# Side-chain replacements in a minibinder against a SlyX homolog

Target, the SlyX homolog of Pseudomonas syringae pv. tomato: MNLEERVMELESRMAFQDDTIQALNDVLVKQRREFDHLQQQMAAMIKRQEEMGSQFDTFEEDAPPPHY

Starting minibinder, 85 residues: SDFKQLLREVQQQHRIAEGTKGAIKALLAAQQGDLAENSGSKFAAHGKEQIRKLKAQLRILKARIAGFEGQMAFHRRLIEIRDNQ

Structure prediction before any mutation:
């Protein structure tokens, strides 16, 4: 392989690798969105569990209904 | 159960992230080898930049894998508590 052919091969590999790095960036962006979504679902579940616990505590207190 | 469905979703994202880490590590090793063979060429600076980008991607991905592992541990603990009530 002469020098010109070697340079062309290196240029081609560099371009392919740049495209691959960009595709990996796109994967990381998508994974960030999925992580944030799953984190929000965790937060919602924790909040619902706290609301259920508060509602249960209120229900377990044996308070007579107020007189109307 | 919502806990089990969310655990499966996190496990899927974890597997994708682990596979992506493997791909980045393989490309980084290849790029480091190319740079070592071509360090005196006009492409050396571009090769160093590609290596920098791959290392940055790998750092981000390792943190994300740890994040998914934290999410999995959380969901498994909640399921365990429910089952042992």
């Amino acid at each position: 392989m002469n020098l010109e052919e070697r340079v062309m091969e290196l240029e081609s590999r560099m371009a392919f690798q740049d495209d691959t790095i960009q595709a990996l960036n796109d994967v990381l962006v998508k994974q960030r969105r999925e992580f944030d979504h799953l984190q929000q679902q965790m937060a919602a579940m924790i909040k619902r569990q706290e609301e259920m616990g508060s509602q249960f505590d209120t229900f377990e207190e044996d308070a007579p209904p107020p007189h109307y | 159960s919502d806990f089990k469905q969310l655990l499966r979703e996190v496990q899927q994202q974890h597997r994708i992230a682990e596979g992506t880490k493997g791909a980045i590590k393989a490309l980084l090793a290849a790029q480091q080898g190319d740079l070592a063979e071509n360090s005196g060429s006009k492409f050396a600076a571009h090769g160093k930049e590609q290596i920098r980008k791959l290392k940055a991607q790998l750092r981000i991905l390792k943190a994300r894998i740890a994040g998914f592992e934290g999410q999995m541990a959380f969901h498994r603990r909640l399921i365990e508590i429910r089952d042992n009530q």

The site was a long helical stretch of the target, roughly from Arg6 to Gln49, along which the binder laid two helices. At one end, target Leu10, Met14 and Ile21 lay among the polar Arg13, Gln17 and Asp18. The middle presented Leu24, Asn25, Leu28, Gln31 and Arg32, and the far end a largely hydrophobic surface of Phe35, Leu38, Met42, Met45 and Ile46.

All structures, and the effect of every sequence change, were computed rather than measured. Each variant was built on and compared with the working design, the best sequence up to that point.

## 1. Positions 71 and 75

Replacing glutamine 71 with isoleucine and histidine 75 with leucine, both in the binder's second helix, made no appreciable difference in silico. Ile71 kept the packing against target Phe35 and Met42 but could not hydrogen-bond to Gln39. Binder Leu75 touched target Met42 without reaching Met45. The starting sequence remained the working design.

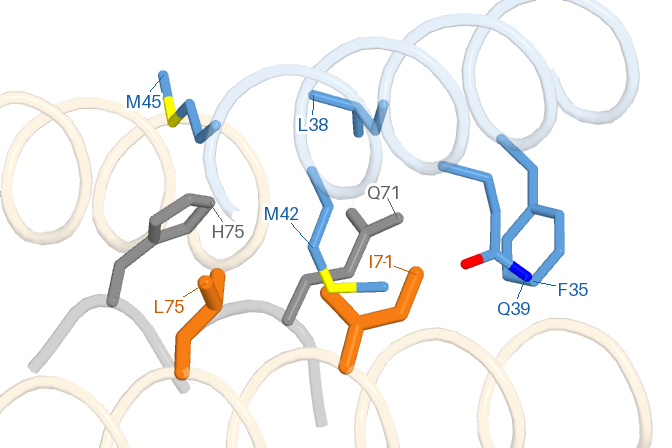
Glutamine 71 to isoleucine and histidine 75 to leucine, with old side chains gray, new ones orange, and target Phe35, Leu38, Gln39, Met42 and Met45 blue. In every panel, a dashed line is a polar contact in that particular model; a bond that most other predictions lack is treated as absent in the text.

## 2. Position 71

Glutamine 71 to tryptophan performed on a par with the working design and was not kept. The large ring added contacts with target Leu38 and Tyr68 while giving up the hydrogen bond to Gln39. Binder Gln57 also lost its bond to target Asn25, so gains and losses may have cancelled.

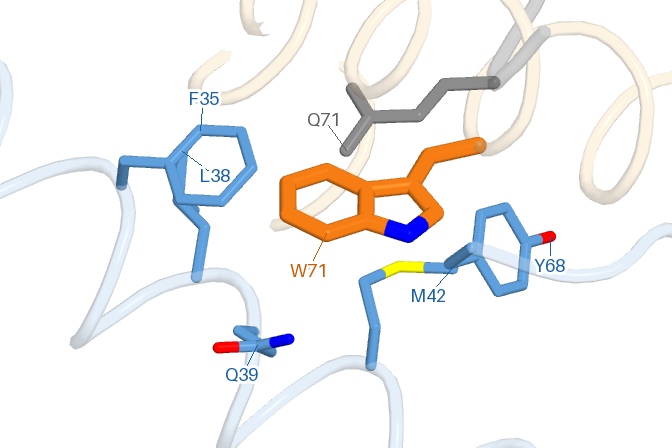
Glutamine 71 to tryptophan, beside target Phe35, Leu38, Gln39, Met42 and Tyr68.

## 3. Position 75

Made alone, histidine 75 to leucine slightly outperformed the working design in silico and was carried forward. Histidine had touched target Met42 and Met45, and leucine touched only Met42, but a nonpolar side chain plausibly suited that methionine better. Nearby, binder Leu6 also reached target Met42, and binder Asp2 met target Met45 and formed a salt bridge with Arg48.

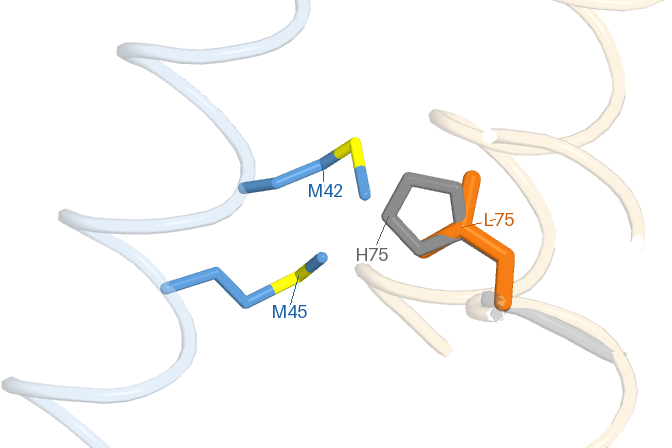
Histidine 75 to leucine near target Met42 and Met45, with the old binder superposed on the new pose.

## 4. Positions 64 and 71

A variant combining arginine 64 to aspartate with glutamine 71 to phenylalanine underperformed in silico and was dropped. Binder Arg64, in the second helix, had sat close to the like-charged target Arg32, with which aspartate now formed a salt bridge. However, its packing against target Gln31 and Phe35 disappeared. Binder Phe71 reached target Leu38 but forfeited hydrogen bonds to Gln39 and the Phe35 backbone. Neither replacement could be blamed individually.

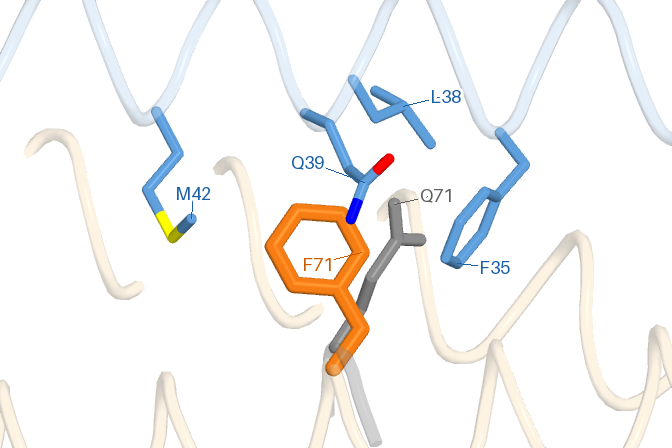
Glutamine 71 to phenylalanine, among target Phe35, Leu38, Gln39 and Met42.

## 5. Position 64

Arginine 64 to threonine outperformed the working design in silico and was retained alongside Leu75. Arginine had lain against target Gln31, Arg32 and Phe35, whereas the short, neutral threonine touched only Gln31. Relief of repulsion from target Arg32 probably outweighed the lost packing. Aspartate had also removed that repulsion, but its own charge or the accompanying Phe71 may have masked any benefit.

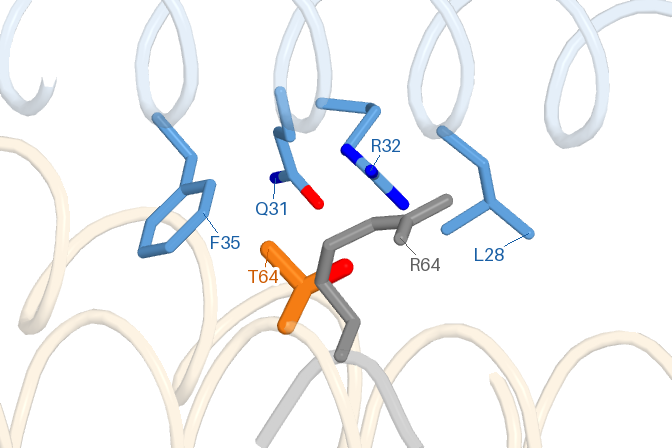
Arginine 64 to threonine, facing target Leu28, Gln31, Arg32 and Phe35.

## 6. Positions 9 and 30

In the first helix, glutamate 9 to valine together with alanine 30 to glutamine left computed performance unchanged, and the pair was set aside. Valine rested on target Leu38, which glutamate had only grazed, but binder Gln13 lost its contact with that leucine. Binder Gln30 merely brushed target Arg13, where alanine had made no lasting contact.

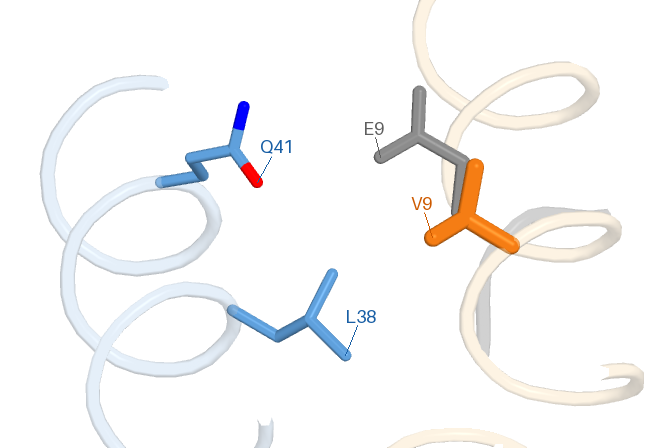
Glutamate 9 to valine, next to target Leu38 and Gln41.

## 7. Positions 13 and 71

Glutamine 13 to arginine plus glutamine 71 to methionine roughly matched the working design and was not adopted. The new arginine, in the first helix, added a salt bridge to target Glu34. Methionine exchanged glutamine's hydrogen bonds for broader packing that included target Leu38 and Pro65, while binder Phe68 lost contact with Leu38.

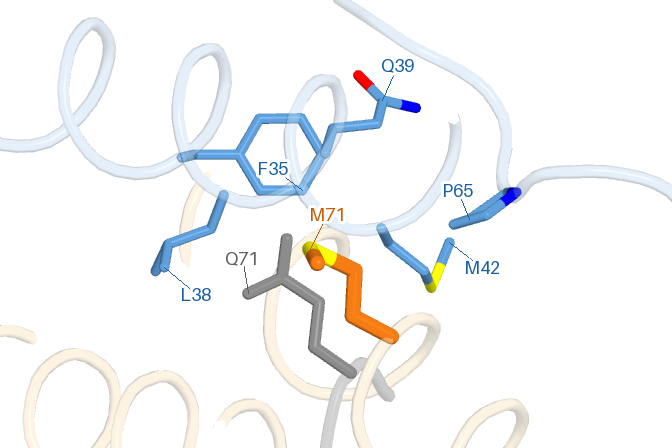
Glutamine 71 to methionine, with target Phe35, Leu38, Gln39, Met42 and Pro65.

## 8. Position 2

Aspartate 2 to glutamate was neutral in silico, so aspartate stayed. The longer side chain still lay on target Met45 and made a salt bridge with Arg48. An ion pair so near the binder's terminus was probably exposed to water, which would limit its value.

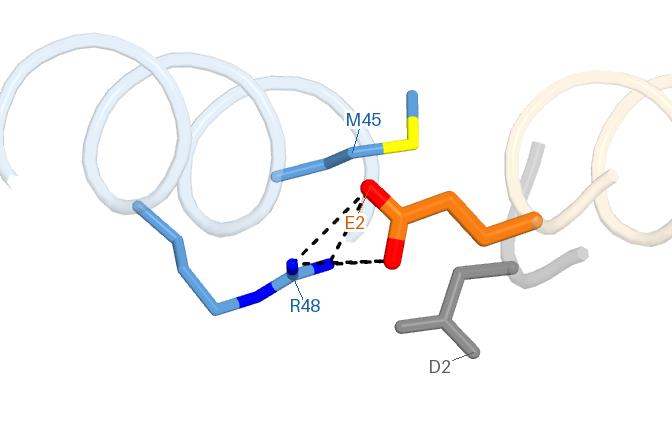
Aspartate 2 to glutamate, near target Met45 and Arg48.

## 9. Position 9

On its own, glutamate 9 to valine again brought no clear change and was not retained. As before, valine took up contact with target Leu38 as binder Gln13 gave it up, suggesting that packing was redistributed without being increased.

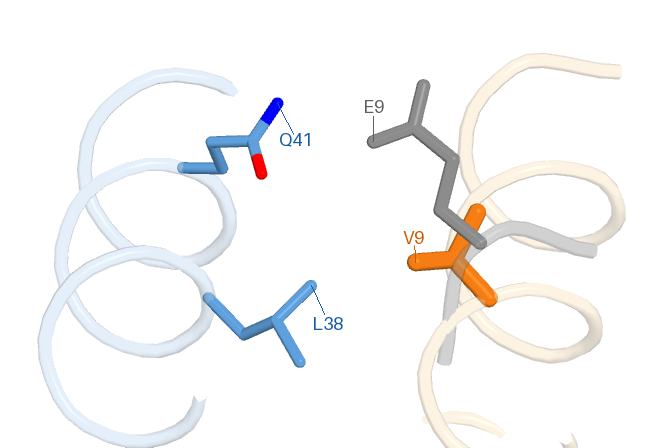
Glutamate 9 to valine, opposite target Leu38 and Gln41.

## 10. Positions 6 and 13

The first-helix pair of leucine 6 to methionine and glutamine 13 to lysine came out level with the working design and was left behind. Methionine covered the same target Gln41, Met42 and Met45 as leucine. Lysine formed a salt bridge with target Glu34 but no longer touched Leu38. Thus neither variant with a positive charge at binder position 13 showed a net gain.

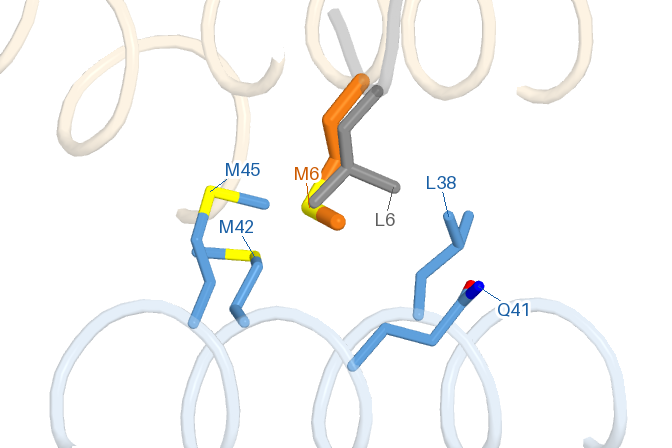
Leucine 6 to methionine, against target Leu38, Gln41, Met42 and Met45.

## 11. Position 71

Glutamine 71 to leucine neither outperformed nor underperformed in silico, and glutamine was kept. Leucine lost the hydrogen bonds and gained target Leu38, while binder Phe68 and Phe74 lost target Leu38 and Ile46, respectively. As with tryptophan, extra nonpolar contact here seemed worth about as much as the interactions it displaced.

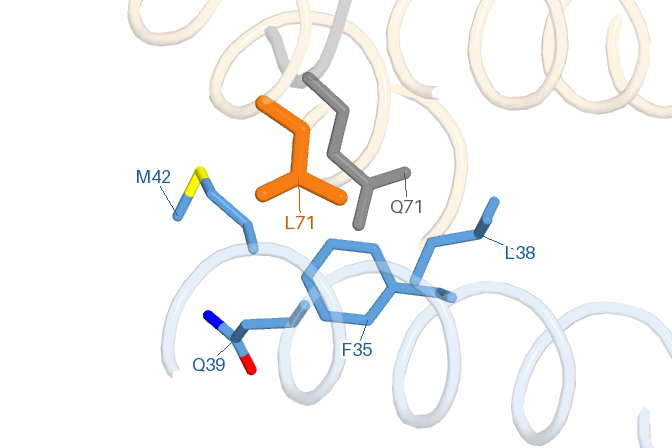
Glutamine 71 to leucine, beside target Phe35, Leu38, Gln39 and Met42.

## 12. Position 46

Histidine 46 to valine, early in the second helix, performed much like the working design and was not taken further. Valine preserved contact with target Met14 but lost both the packing and the hydrogen bond with Asp18. That bond appeared dispensable, perhaps because binder Gln50 also engaged target Asp18.

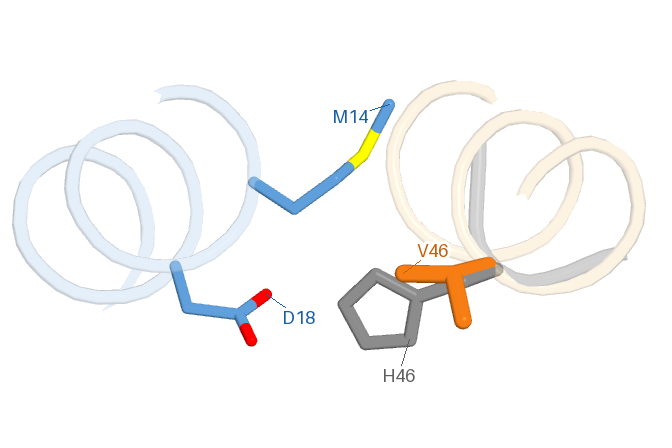
Histidine 46 to valine, with target Met14 and Asp18.

## 13. Position 67

Glycine 67 to tryptophan underperformed by a wide margin in silico and was rejected. Glycine, in the second helix, had scarcely reached target Phe35; tryptophan spread over Phe35, Leu38, Gln39 and Met42, and the binder shifted. Contacts were lost at both ends, between binder Leu6 and target Met45, and between binder Phe43 and His46 and target Leu10 and Met14. The ring probably acted as a wedge where close approach required a small residue.

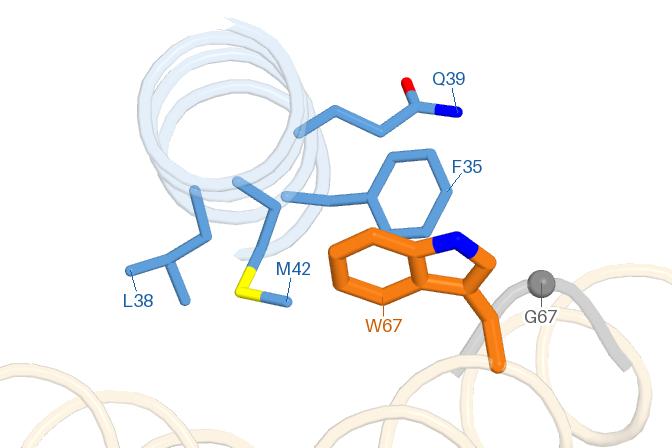
Glycine 67 to tryptophan, among target Phe35, Leu38, Gln39 and Met42.

## 14. Position 3

Computed performance held steady with phenylalanine 3 to isoleucine, which was not carried forward. At the start of the first helix, isoleucine maintained the contact with target Met45 and added Phe56. An aromatic ring therefore seemed unnecessary here.

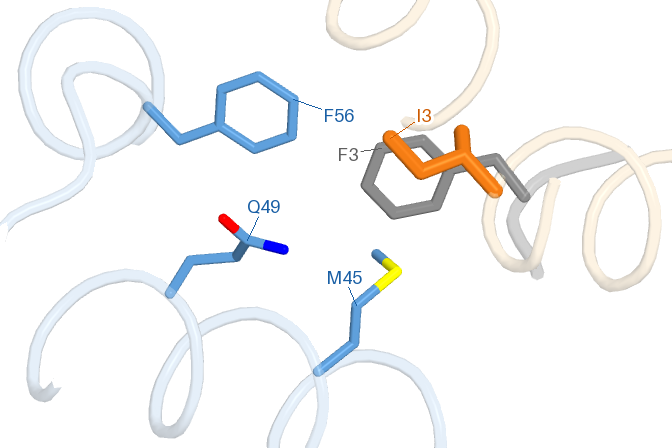
Phenylalanine 3 to isoleucine, near target Met45, Gln49 and Phe56.

## 15. Positions 30 and 31

With alanine 30 to glutamine and glutamine 31 to valine, the binder outperformed the working design in silico, and both replacements were kept. The hydrogen bond to target Gln17 passed from binder position 31 to Gln30, while Val31 preserved the packing. Binder Leu27 and Asp34, also in the first helix, gained packing and a hydrogen bond, respectively, with the same glutamine. Fuller enclosure of target Gln17 may explain the gain. Gln30 had brought no benefit in variant 6, but Val31 was never tested alone, so the credit belonged to the pair.

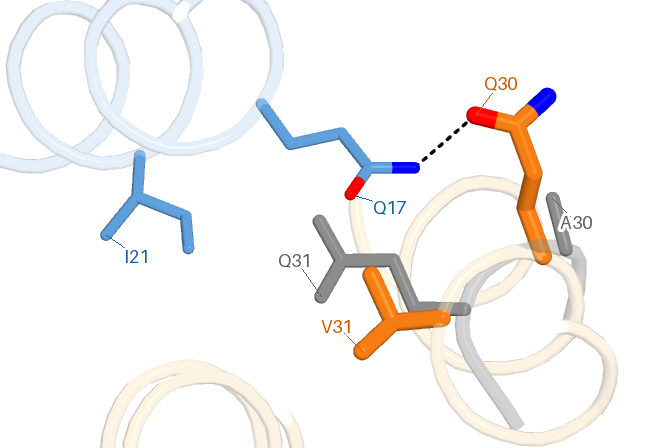
Alanine 30 to glutamine and glutamine 31 to valine, beside target Gln17 and Ile21.

## 16. Position 50

Glutamine 50 to leucine greatly underperformed in silico and was discarded. From the second helix, glutamine had hydrogen-bonded to target Asp18 and the Met14 backbone while resting on Ile21. Leucine, unable to make such bonds, touched only Met14, and the binder adopted a different pose. These polar contacts probably helped fix the register of the helices.

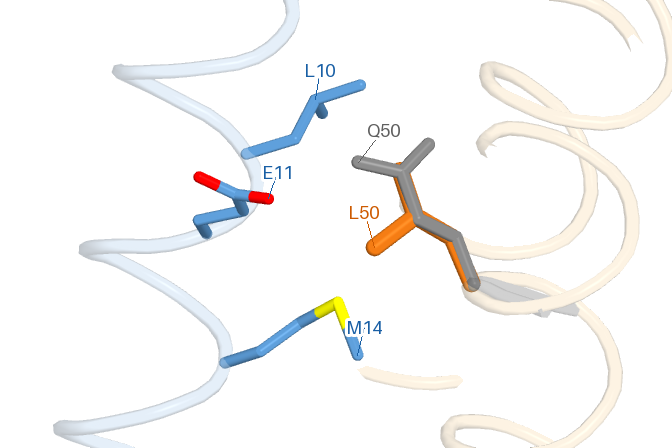
Glutamine 50 to leucine near target Leu10, Glu11 and Met14, with the old binder superposed on the new pose.

## 17. Position 57

Glutamine 57 to glutamate was comparable to the working design and was not adopted. Midway along the second helix, glutamate lay against target Asn25 and Leu28 but lost the hydrogen bonds to Asn25 and the Ile21 backbone. Its similar shape may have sufficed, although the contacts did not explain why losing these bonds cost so little.

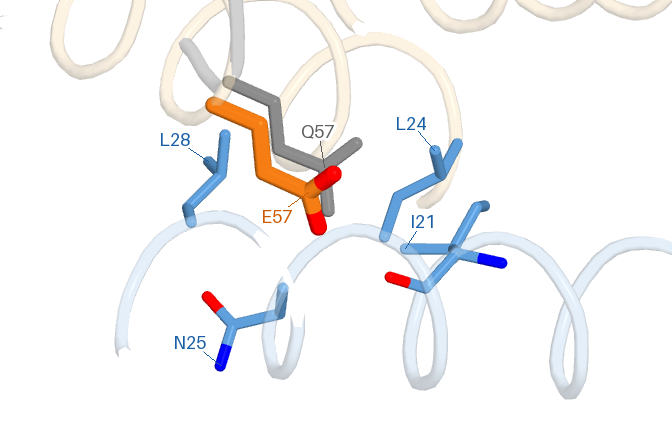
Glutamine 57 to glutamate, facing target Ile21, Leu24, Asn25 and Leu28.

## 18. Position 82

Arginine 82 to glutamate had no evident effect in silico, and arginine remained. Near the end of the second helix, arginine had only skimmed target Gln49, and glutamate made no persistent contact. The position was probably too peripheral for its charge to matter.

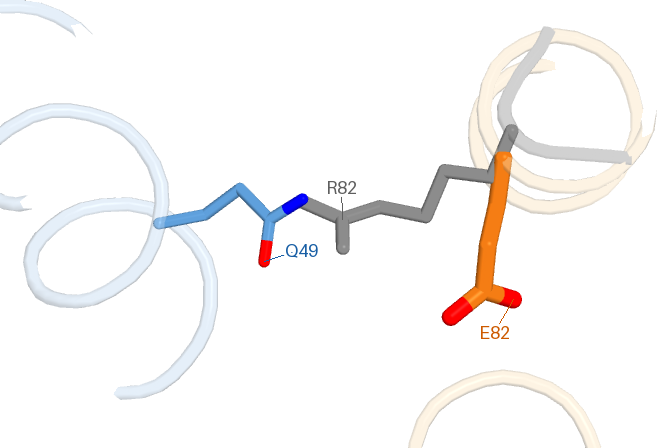
Arginine 82 to glutamate, with target Gln49.

## The final design and what the predictions favored

The best design overall carried histidine 75 to leucine, arginine 64 to threonine, alanine 30 to glutamine and glutamine 31 to valine. It far outperformed the starting design in silico, and its interface was predicted with confidence.

Final sequence: SDFKQLLREVQQQHRIAEGTKGAIKALLAQVQGDLAENSGSKFAAHGKEQIRKLKAQLRILKATIAGFEGQMAFLRRLIEIRDNQ

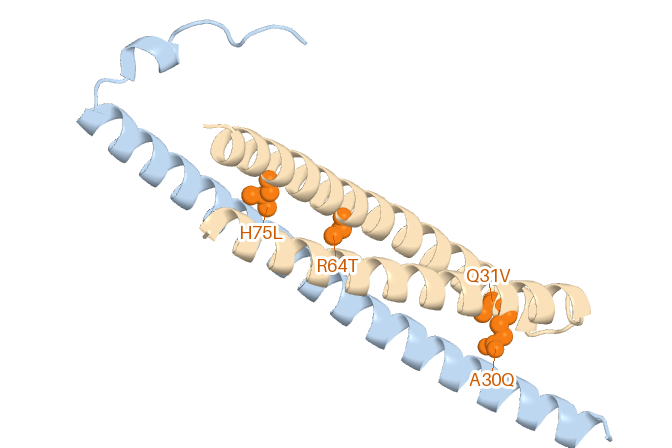
The final complex, with the target pale blue, the binder pale orange and side chains that differ from the start as orange spheres.

The predictions favored a binder that combined extended hydrophobic packing with well-placed polar groups. In the model, binder Phe43 covered target Val7, Leu10 and Met14, and binder Ile24, Leu54, Ile60 and Leu61 lined target Ile21, Leu24 and Leu28, although none of these positions was varied. Binder Phe3, Leu6, Val10, Phe68, Phe74 and Leu75 covered the target's hydrophobic far end, with leucine slightly preferred to histidine at 75.

The clearest preferences in the binder were glutamine at 50 to bond with target Asp18 and the Met14 backbone, glutamine and valine at 30 and 31 around target Gln17, a short neutral residue at 64 near target Arg32, and glycine over tryptophan at 67. Binder position 71 tolerated several nonpolar side chains without gain, and variants adding salt bridges to target Glu34 or Arg48 offered no advantage. The features to avoid, by these predictions, were bulk at 67, loss of the hydrogen-bonding side chain at 50 and a positive charge beside target Arg32.